# Designing a minibinder for a Tetrasphaera histidine phosphatase family protein

The target is a histidine phosphatase family protein from Tetrasphaera.

Target sequence: MSLHCPATLYIARHGDAEYTHAHVMSDEGGWLTETGQVQVTECAHDLADRRIAAVYSSPMQRAVESGVLASSELSVRHRELAGLEEIRVGERAGQPWNDPVTREVYDAWFRGDLDARIPGGESGAEVVARFREALATIADQHRGEQVLIFTHGGIMSLVVPRLAINVRDDLAYLQFVPNAVPARVEAGDEDWRVISWPGSASKDVV

Starting binder: MDDDDDRNERYFEYARRHAERFFPSLEPARENGIASDKDEEIFIVAEAFLNSSDPEDAERYLERFLELFGGQFI

The predicted pose of the binder on its target:
């Protein structure tokens, strides 16, 4: 067995979800809709021949439900892992989805100003660090294996491209991220590579 | 051309660039996934923005698009 086999990470946004307060930003809640359950089931079916070794998820309810459903379909273990949670909105919780304060911070991060901070929430640097650590933990435990990981649209868009050597850091800026359609990432010992991104044609990655 | 005309031109140029980044991501997303009702509303509004010739309609569709698209971070 090669000591340098990469882990293959299938990193997906949780299935379509519903929230107690659908009109405002929140750091909590959410559960899969019927559509979300179908999306996750189809994701698992599309990966059935990939020999997925395990399913990981963010500890947020909508991601846990995605992980539990997919792991049942694939007949593998599901584990929650801290660090995979969505970007926290902090003091902006309760504001409309198009909150200009949060949107300007998000835009600043994609321009490279990772020290910008959502008030009472996280800086870009803090978000990158925790997500990198969580993904690296998974990759280290699954060298030569393939795993499915359910997380969130915002954090995967900000961070996954930044971890890879073969794509621009802003690959996913303003791109739509479909629910339960994984990015495929090869996580080597030294270099990570995005093999496919769910909202991009293969030519934009490879 | 006065300041209001310059501001409107810059606004629409900025908005068009947002849509240009978003639109190419739609076809792969639709081919690889199952769109929810929320996703379909985003797609409809984005298309309406790009097809608008009336500045008031274009502005309204863009504001709606930004509102709906922000939801993907949740």
């Amino acid at each position: 067995m090669s000591l340098h086999c990469p882990a293959t990470l299938y990193i997906a946004r949780h299935g379509d979800a519903e929230y107690t307060h659908a009109h405002v930003m929140s750091d909590e809640g959410g559960w899969l809709t019927e559509t979300g359950q179908v999306q996750v089931t189809e994701c698992a079916h599309d990966l059935a021949d990939r020999r997925i070794a395990a399913v990981y998820s963010s500890p947020m309810q909508r991601a846990v439900e995605s992980g539990v459903l997919a792991s049942s379909e694939l007949s593998v273990r599901h584990r929650e892992l801290a660090g995979l949670e969505e970007i926290r909105v902090g003091e902006r919780a309760g504001q409309p989805w198009n909150d200009p304060v949060t949107r300007e911070v998000y835009d600043a991060w994609f321009r490279g100003d990772l020290d910008a901070r959502i008030p009472g929430g996280e800086s870009g640097a803090e978000v990158v660090a925790r997500f990198r650590e969580a993904l690296a933990t998974i990759a280290d435990q699954h060298r030569g294996e393939q795993v499915l990981i359910f997380t969130h649209g915002g954090i995967m868009s900000l961070v996954v491209p930044r971890l890879a050597i073969n794509v621009r850091d802003d690959l996913a800026y303003l791109q739509f991220v479909p629910n339960a359609v994984p990015a495929r990432v090869e996580a080597g010992d030294e270099d990570w590579r995005v093999i496919s991104w769910p909202g991009s044609a293969s030519k934009d990655v490879v | 051309m006065d300041d209001d005309d310059d501001r409107n031109e810059r606004y629409f140029e900025y908005a068009r660039r947002h849509a240009e980044r978003f639109f190419p991501s739609l076809e792969p997303a639709r081919e690889n996934g199952i769109a929810s009702d929320k996703d379909e509303e985003i797609f409809i509004v984005a298309e309406a923005f790009l097809n608008s010739s009336d500045p008031e309609d274009a502005e309204r569709y863009l504001e709606r698009f930004l509102e709906l698209f922000g939801g993907q971070f949740i």

None of these binders has been made or tested, so every structure and outcome here is a prediction.

## Around the target's E42 and L174

What happens to binding if the binder takes the swaps I34H, L68V and F69Y? Predicted binding drops sharply. In the starting design, our baseline, loop residue I34 lies against target V38, Q39 and E42. In helix 3, L68 grazes target W97 and F69 rests on target L174 and Q175. The variant has no reliable placement, so we cannot tell which swap is responsible.

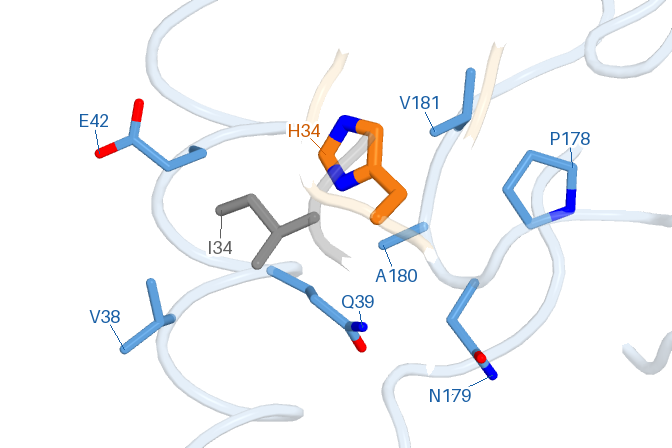
I34H near target V38, Q39 and E42, with the variant laid onto the earlier pose (old side chain gray, new one orange, target residues blue). Here and below, any dashes link polar atoms that lie close in one sampled model; the text follows the consensus of the predictions, so the two can differ.

Is Y14L with F69Y beneficial, detrimental or neutral? Detrimental, by prediction. In helix 1, L14 reaches target Y173 and L174, where the tyrosine only skimmed target R103 and D107. Binder Y69 adds a hydrogen bond to the target's L174 backbone. But the binder shifts, and its S25 loses a bond to the target's F176 backbone, so local gains may be paid for elsewhere.

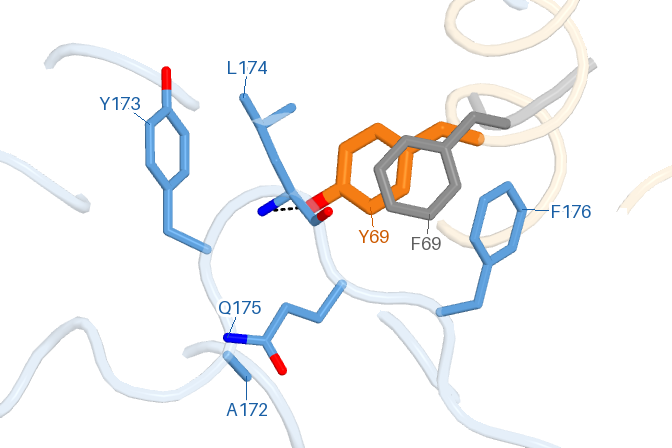
F69Y beside target L174, Q175 and F176.

Can R21N, N32R and I74R together out-bind the baseline? Yes, by a wide predicted margin. In helix 1, N21 trades the arginine's packing on target Y173 for a hydrogen bond to the target's L174 backbone. Binder R32 forms salt bridges with target E42 and D46, where asparagine simply touched target V181. At the binder's tip, R74 still lies on target Y19 and W97, as isoleucine did. The charge pairing is a plausible contributor, but the pose also moves and no swap is isolated. All three enter the baseline.

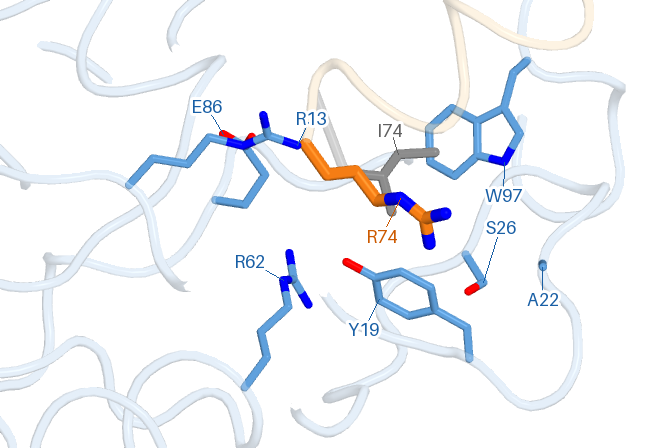
I74R among target R13, Y19, E86 and W97.

## The binder's tail in the R13 pocket

Is a variant with A35M, G71Q and R74Q a worse binder? Yes, it is predicted to be worse. Binder M35, in the loop, and Q71, in helix 3, now reach target F176 and W97 respectively, and Q74 stays on target Y19 and W97. However, the tip loses its positive side chain, and binder N21 loses its bond to target L174, which may outweigh the added packing.

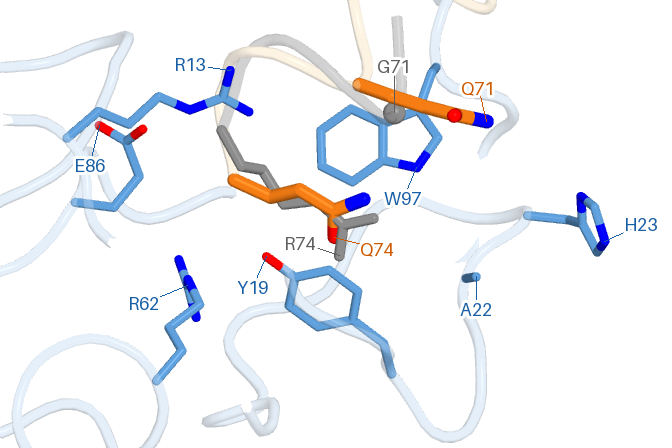
R74Q and G71Q near target R13, Y19 and W97.

Do F73S and R74G weaken or strengthen the association? They weaken it greatly in the model. Binder S73 bonds to target R13, but the backbone link from F73 to target G154 is gone. Glycine at 74 has no side chain to lay against target Y19 and W97. The pocket probably needs more bulk than these residues supply.

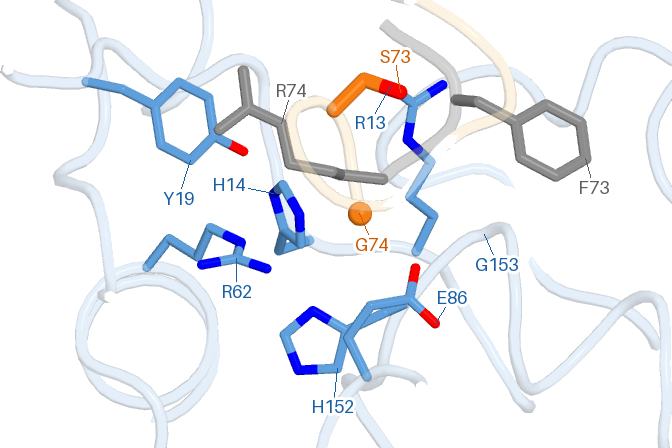
R74G and F73S near target R13, H14, Y19 and H152.

What happens with F22Y, R32Y and R74Y? Binding is expected to fall steeply. In the baseline, binder F22 sits on target F176, R32 pairs with target acids, and R74 occupies the pocket. Tyrosine cannot make those salt bridges, but the variant finds no trustworthy pose, leaving the cause open.

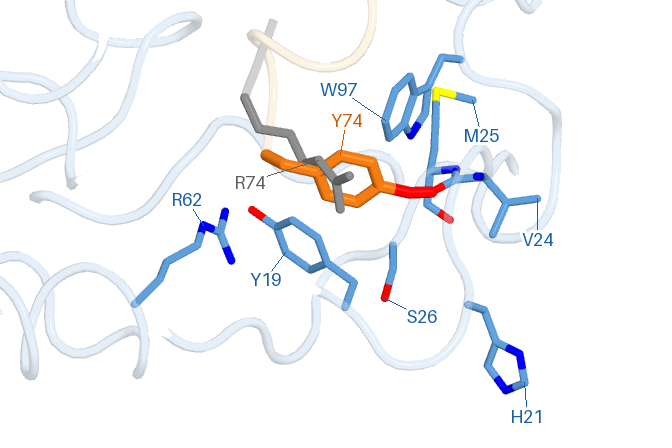
R74Y near target Y19, H21, V24 and W97.

## Helices 1 and 3 along the target's Y173 to F176

Would you call Y14W, P24A and R32H helpful, harmful or neutral? The prediction is very harmful. Binder W14 keeps the tyrosine's contacts with target R103 and L174 and adds a bond to target Y173, while A24 loosens from target S200. Binder H32, shorter than arginine and mostly uncharged, no longer holds target E42 and D46. That is the likeliest cost.

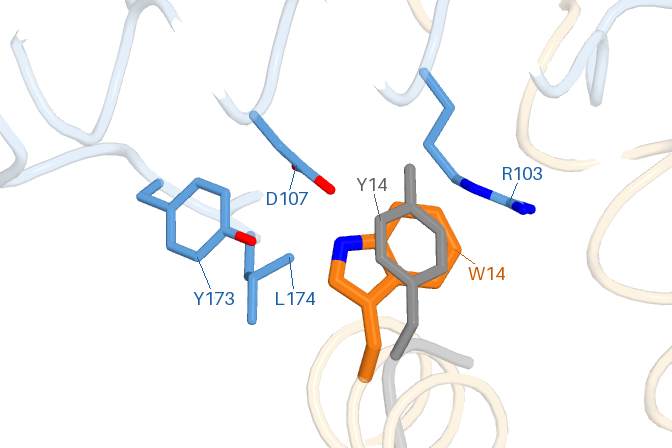
Y14W among target R103, D107, Y173 and L174.

Can H18M with Q72E beat the baseline? No, the computed result is about a tie. Binder M18 covers target L174 as histidine did. Binder E72 gains a salt bridge with target R13, but also brings its negative charge close to target D16. Attraction and repulsion may cancel.

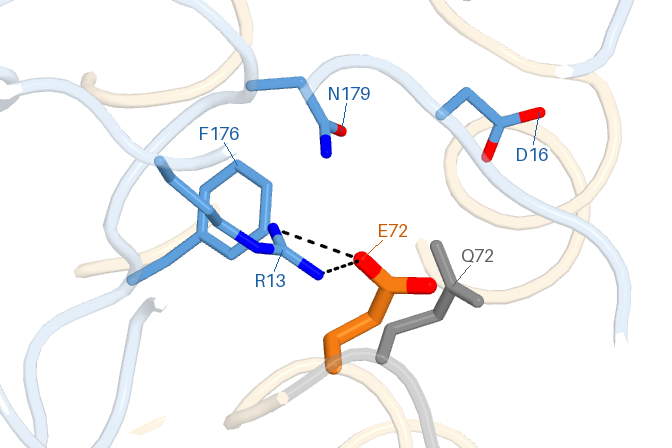
Q72E near target R13, D16 and F176.

Does the pair F22Y and Q72S bind less well? Yes, far less well by prediction. Binder Y22 still rests on target F176, and S72 keeps the main-chain bond to target R13. These contacts do not explain the loss, though a hydroxyl can be costly to bury against a hydrophobic surface.

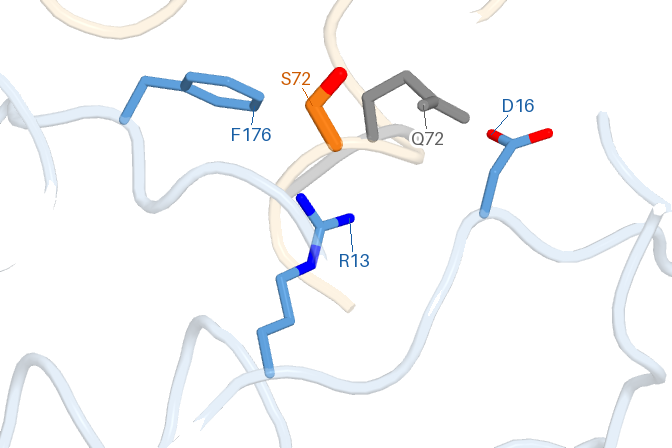
Q72S near target R13, D16 and F176.

Do F22Y, E67D and F69M loosen or tighten the complex? They are predicted to loosen it. Binder Y22 stays on target F176, and D67 bonds to the backbone of target W97, which glutamate only brushed. Binder M69, though, loses the phenylalanine's contact with target F176, suggesting that a ring serves better here.

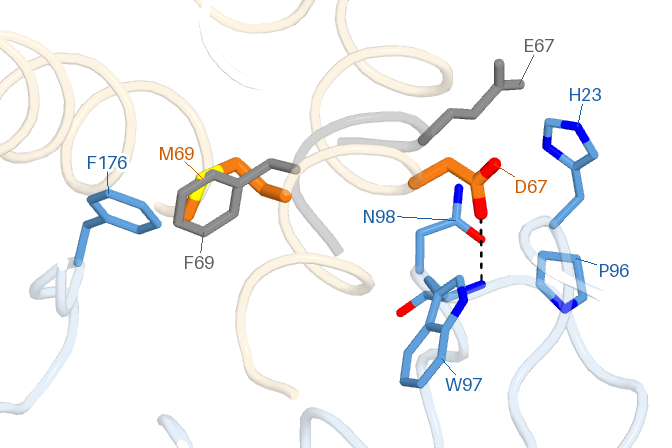
E67D and F69M near target W97, N98 and F176.

How does binding respond to Y14F and E67D? It decreases heavily in the prediction. Binder F14 moves from target R103 to Y173 while keeping L174, and D67 again bonds to target W97. Farther along, binder F73 loses its backbone link to target G154. These changes do not readily account for so large a drop.

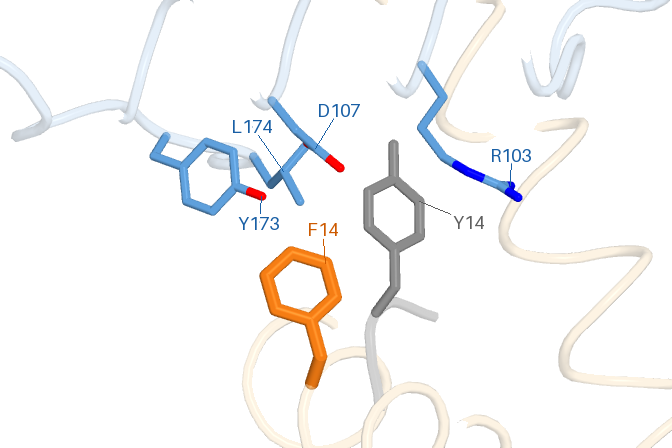
Y14F among target R103, D107, Y173 and L174.

Are Y11F, Y14I and L26M a gain, a loss or neither? A predicted loss. Binder M26 settles onto target F176 and P178, which is more contact than leucine made. But F11 and I14 both draw away from target R103, and binder F73 again loses its link to target G154. The tyrosines may have been steadying this end of helix 1.

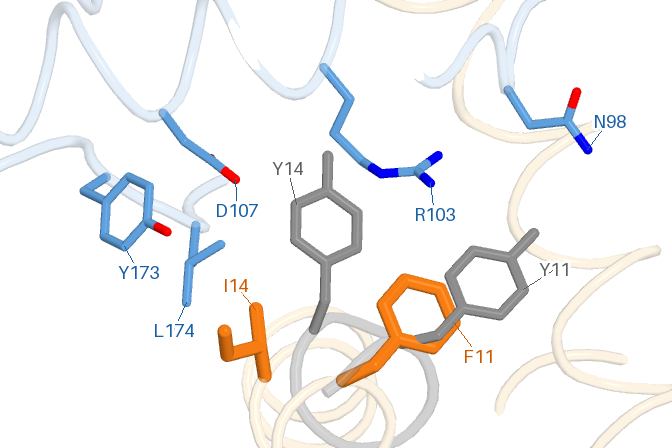
Y14I and Y11F near target R103, D107 and L174.

Can Y11L with F22M outdo the baseline? No, it is expected to fall short. Binder L11 scarcely reaches target R103, where tyrosine packed, and M22 remains on target F176 without a ring. Either loss of aromatic surface could matter.

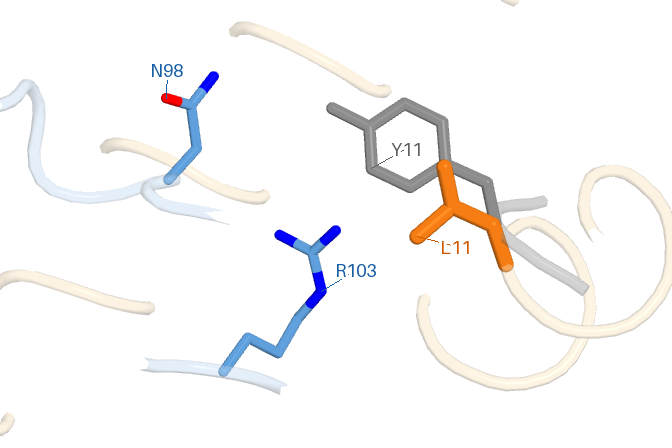
Y11L near target N98 and R103.

## The patches at Y106 and N98

Is a variant with H18R and F73Y worse at binding? No, it is predicted to be better. Binder R18 keeps the contact with target L174. Binder Y73 packs against target Y106 and G154, where phenylalanine offered a backbone bond, and neighboring R74 gains bonds to the target backbone at A22 and V24. A better-seated tail is a reasonable explanation, although the swaps are not separated. Both are carried forward.

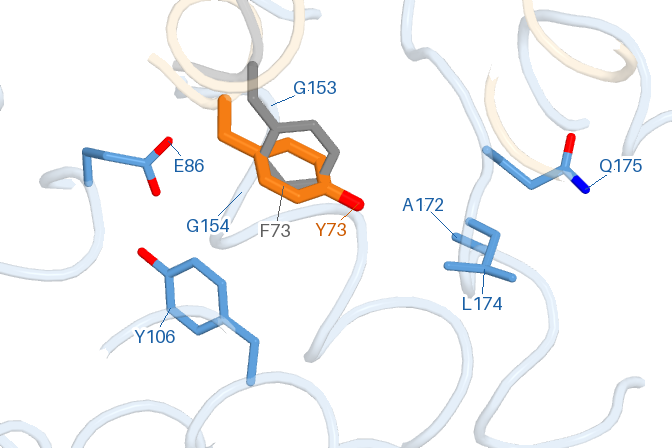
F73Y near target E86, Y106 and G154.

Do Y14I, L66Y and F69W weaken or strengthen the association? They strengthen it in the model. Binder I14 leaves target R103 and L174 for Y173, and binder R18 gains a bond to that residue's backbone. In helix 3, Y66 lies on target N98, which leucine hardly reached, and W69 sets a larger ring on target F176. Contacts with target S200 are lost, apparently at an affordable price. Y14I also appeared in a losing round, so its value may depend on its companions. All three join the baseline.

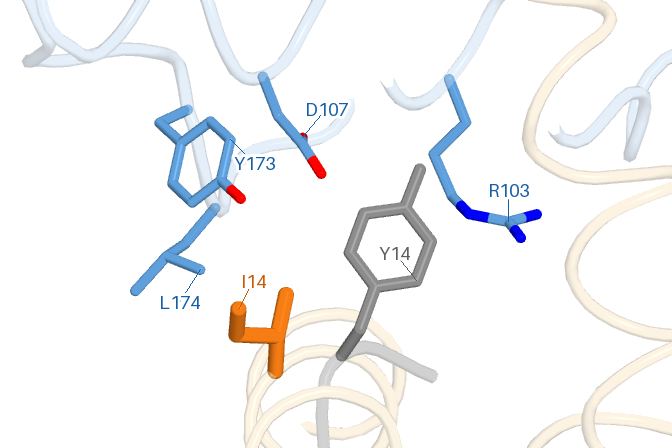
Y14I among target R103, D107, Y173 and L174.

## The rim near P178 and Q39

What do S25V and L26M do to binding? Predicted binding stays about level. In helix 1, V25 trades target F176 for P178, and M26 reaches both, where leucine had no lasting contact. Meanwhile binder R32 and I34 lose packing on target E42, perhaps offsetting the gain.

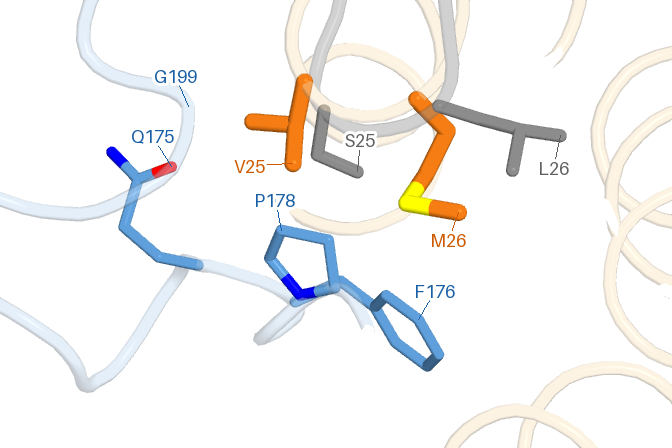
S25V and L26M near target F176, P178 and G199.

Are I34L, I42R and E56A favorable, unfavorable or neutral? Unfavorable, by prediction. Binder L34 keeps its main-chain bond to target Q39 but no longer packs against it. In helix 2, R42 puts a charge where isoleucine met target F176, possibly a poor exchange. Binder position 56 makes no stable target contact either way.

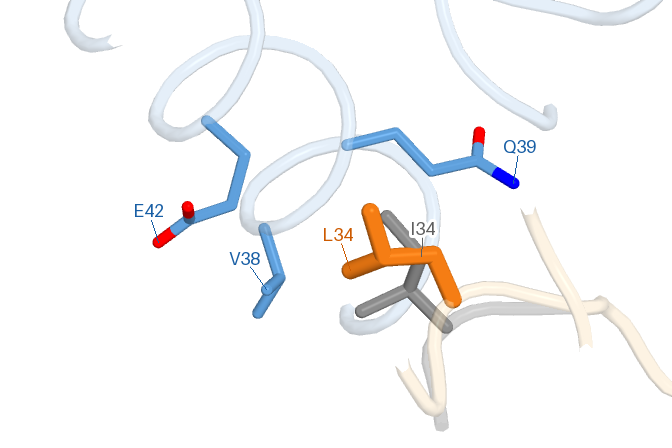
I34L beside target V38, Q39 and E42.

Can Y11D, S25V and I42R out-bind the baseline? No, they are predicted to fall far short. The binder adopts another pose altogether. Its D11 loses target R103, V25 lands on target E65, V68 and L69, and R42 pairs with target E80. These new contacts evidently do not replace the old interface.

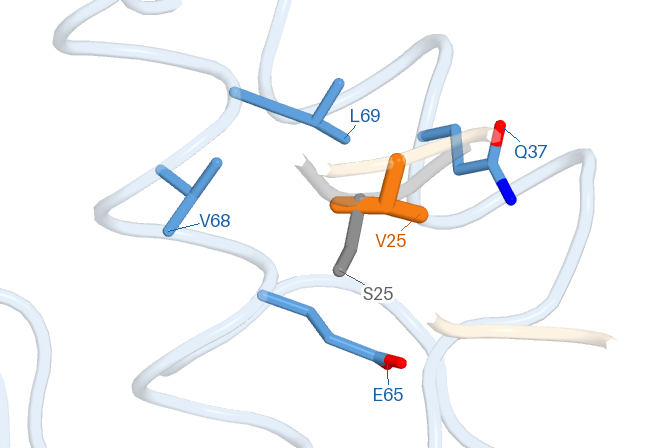
S25V near target E65, V68 and L69, with the old binder laid onto the new pose.

## What this target wants

The best design carries Y14I, H18R, R21N, N32R, L66Y, F69W, F73Y and I74R. Its modelled interface is confident, and it is predicted to bind far better than the start.

Final binder: MDDDDDRNERYFEIARRRAENFFPSLEPARERGIASDKDEEIFIVAEAFLNSSDPEDAERYLERFYELWGGQYR

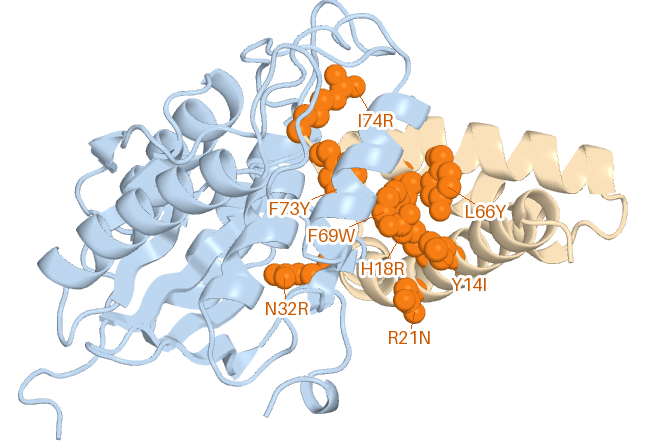
The final complex, with the target pale blue, the binder pale orange and side chains that differ from the start as orange spheres.

The predictions favor a largely hydrophobic cradle for target F176, built from binder F22, I42 and an aromatic residue at 69. Beside it, binder R18 and N21 hydrogen-bond to the target backbone at Y173 and L174. They favor matched charges at the edges, with binder R32 facing target E42 and D46, and binder K38, never varied, facing target D16.

They also favor a bulky tail, with Y73 against target Y106 and G154, and R74 against target Y19 and W97. Binder tyrosines at 11 and 66 cover target R103 and N98.

The changes to avoid, on these predictions, are shrinking the tail, removing the arginines at 32 or 74, replacing Y11, F22 or I34, and placing a charge at 42. Each came with other swaps, so these cautions remain inferences. Extra contacts alone often bring no predicted gain, and each is best judged by what the rest of the interface gives up.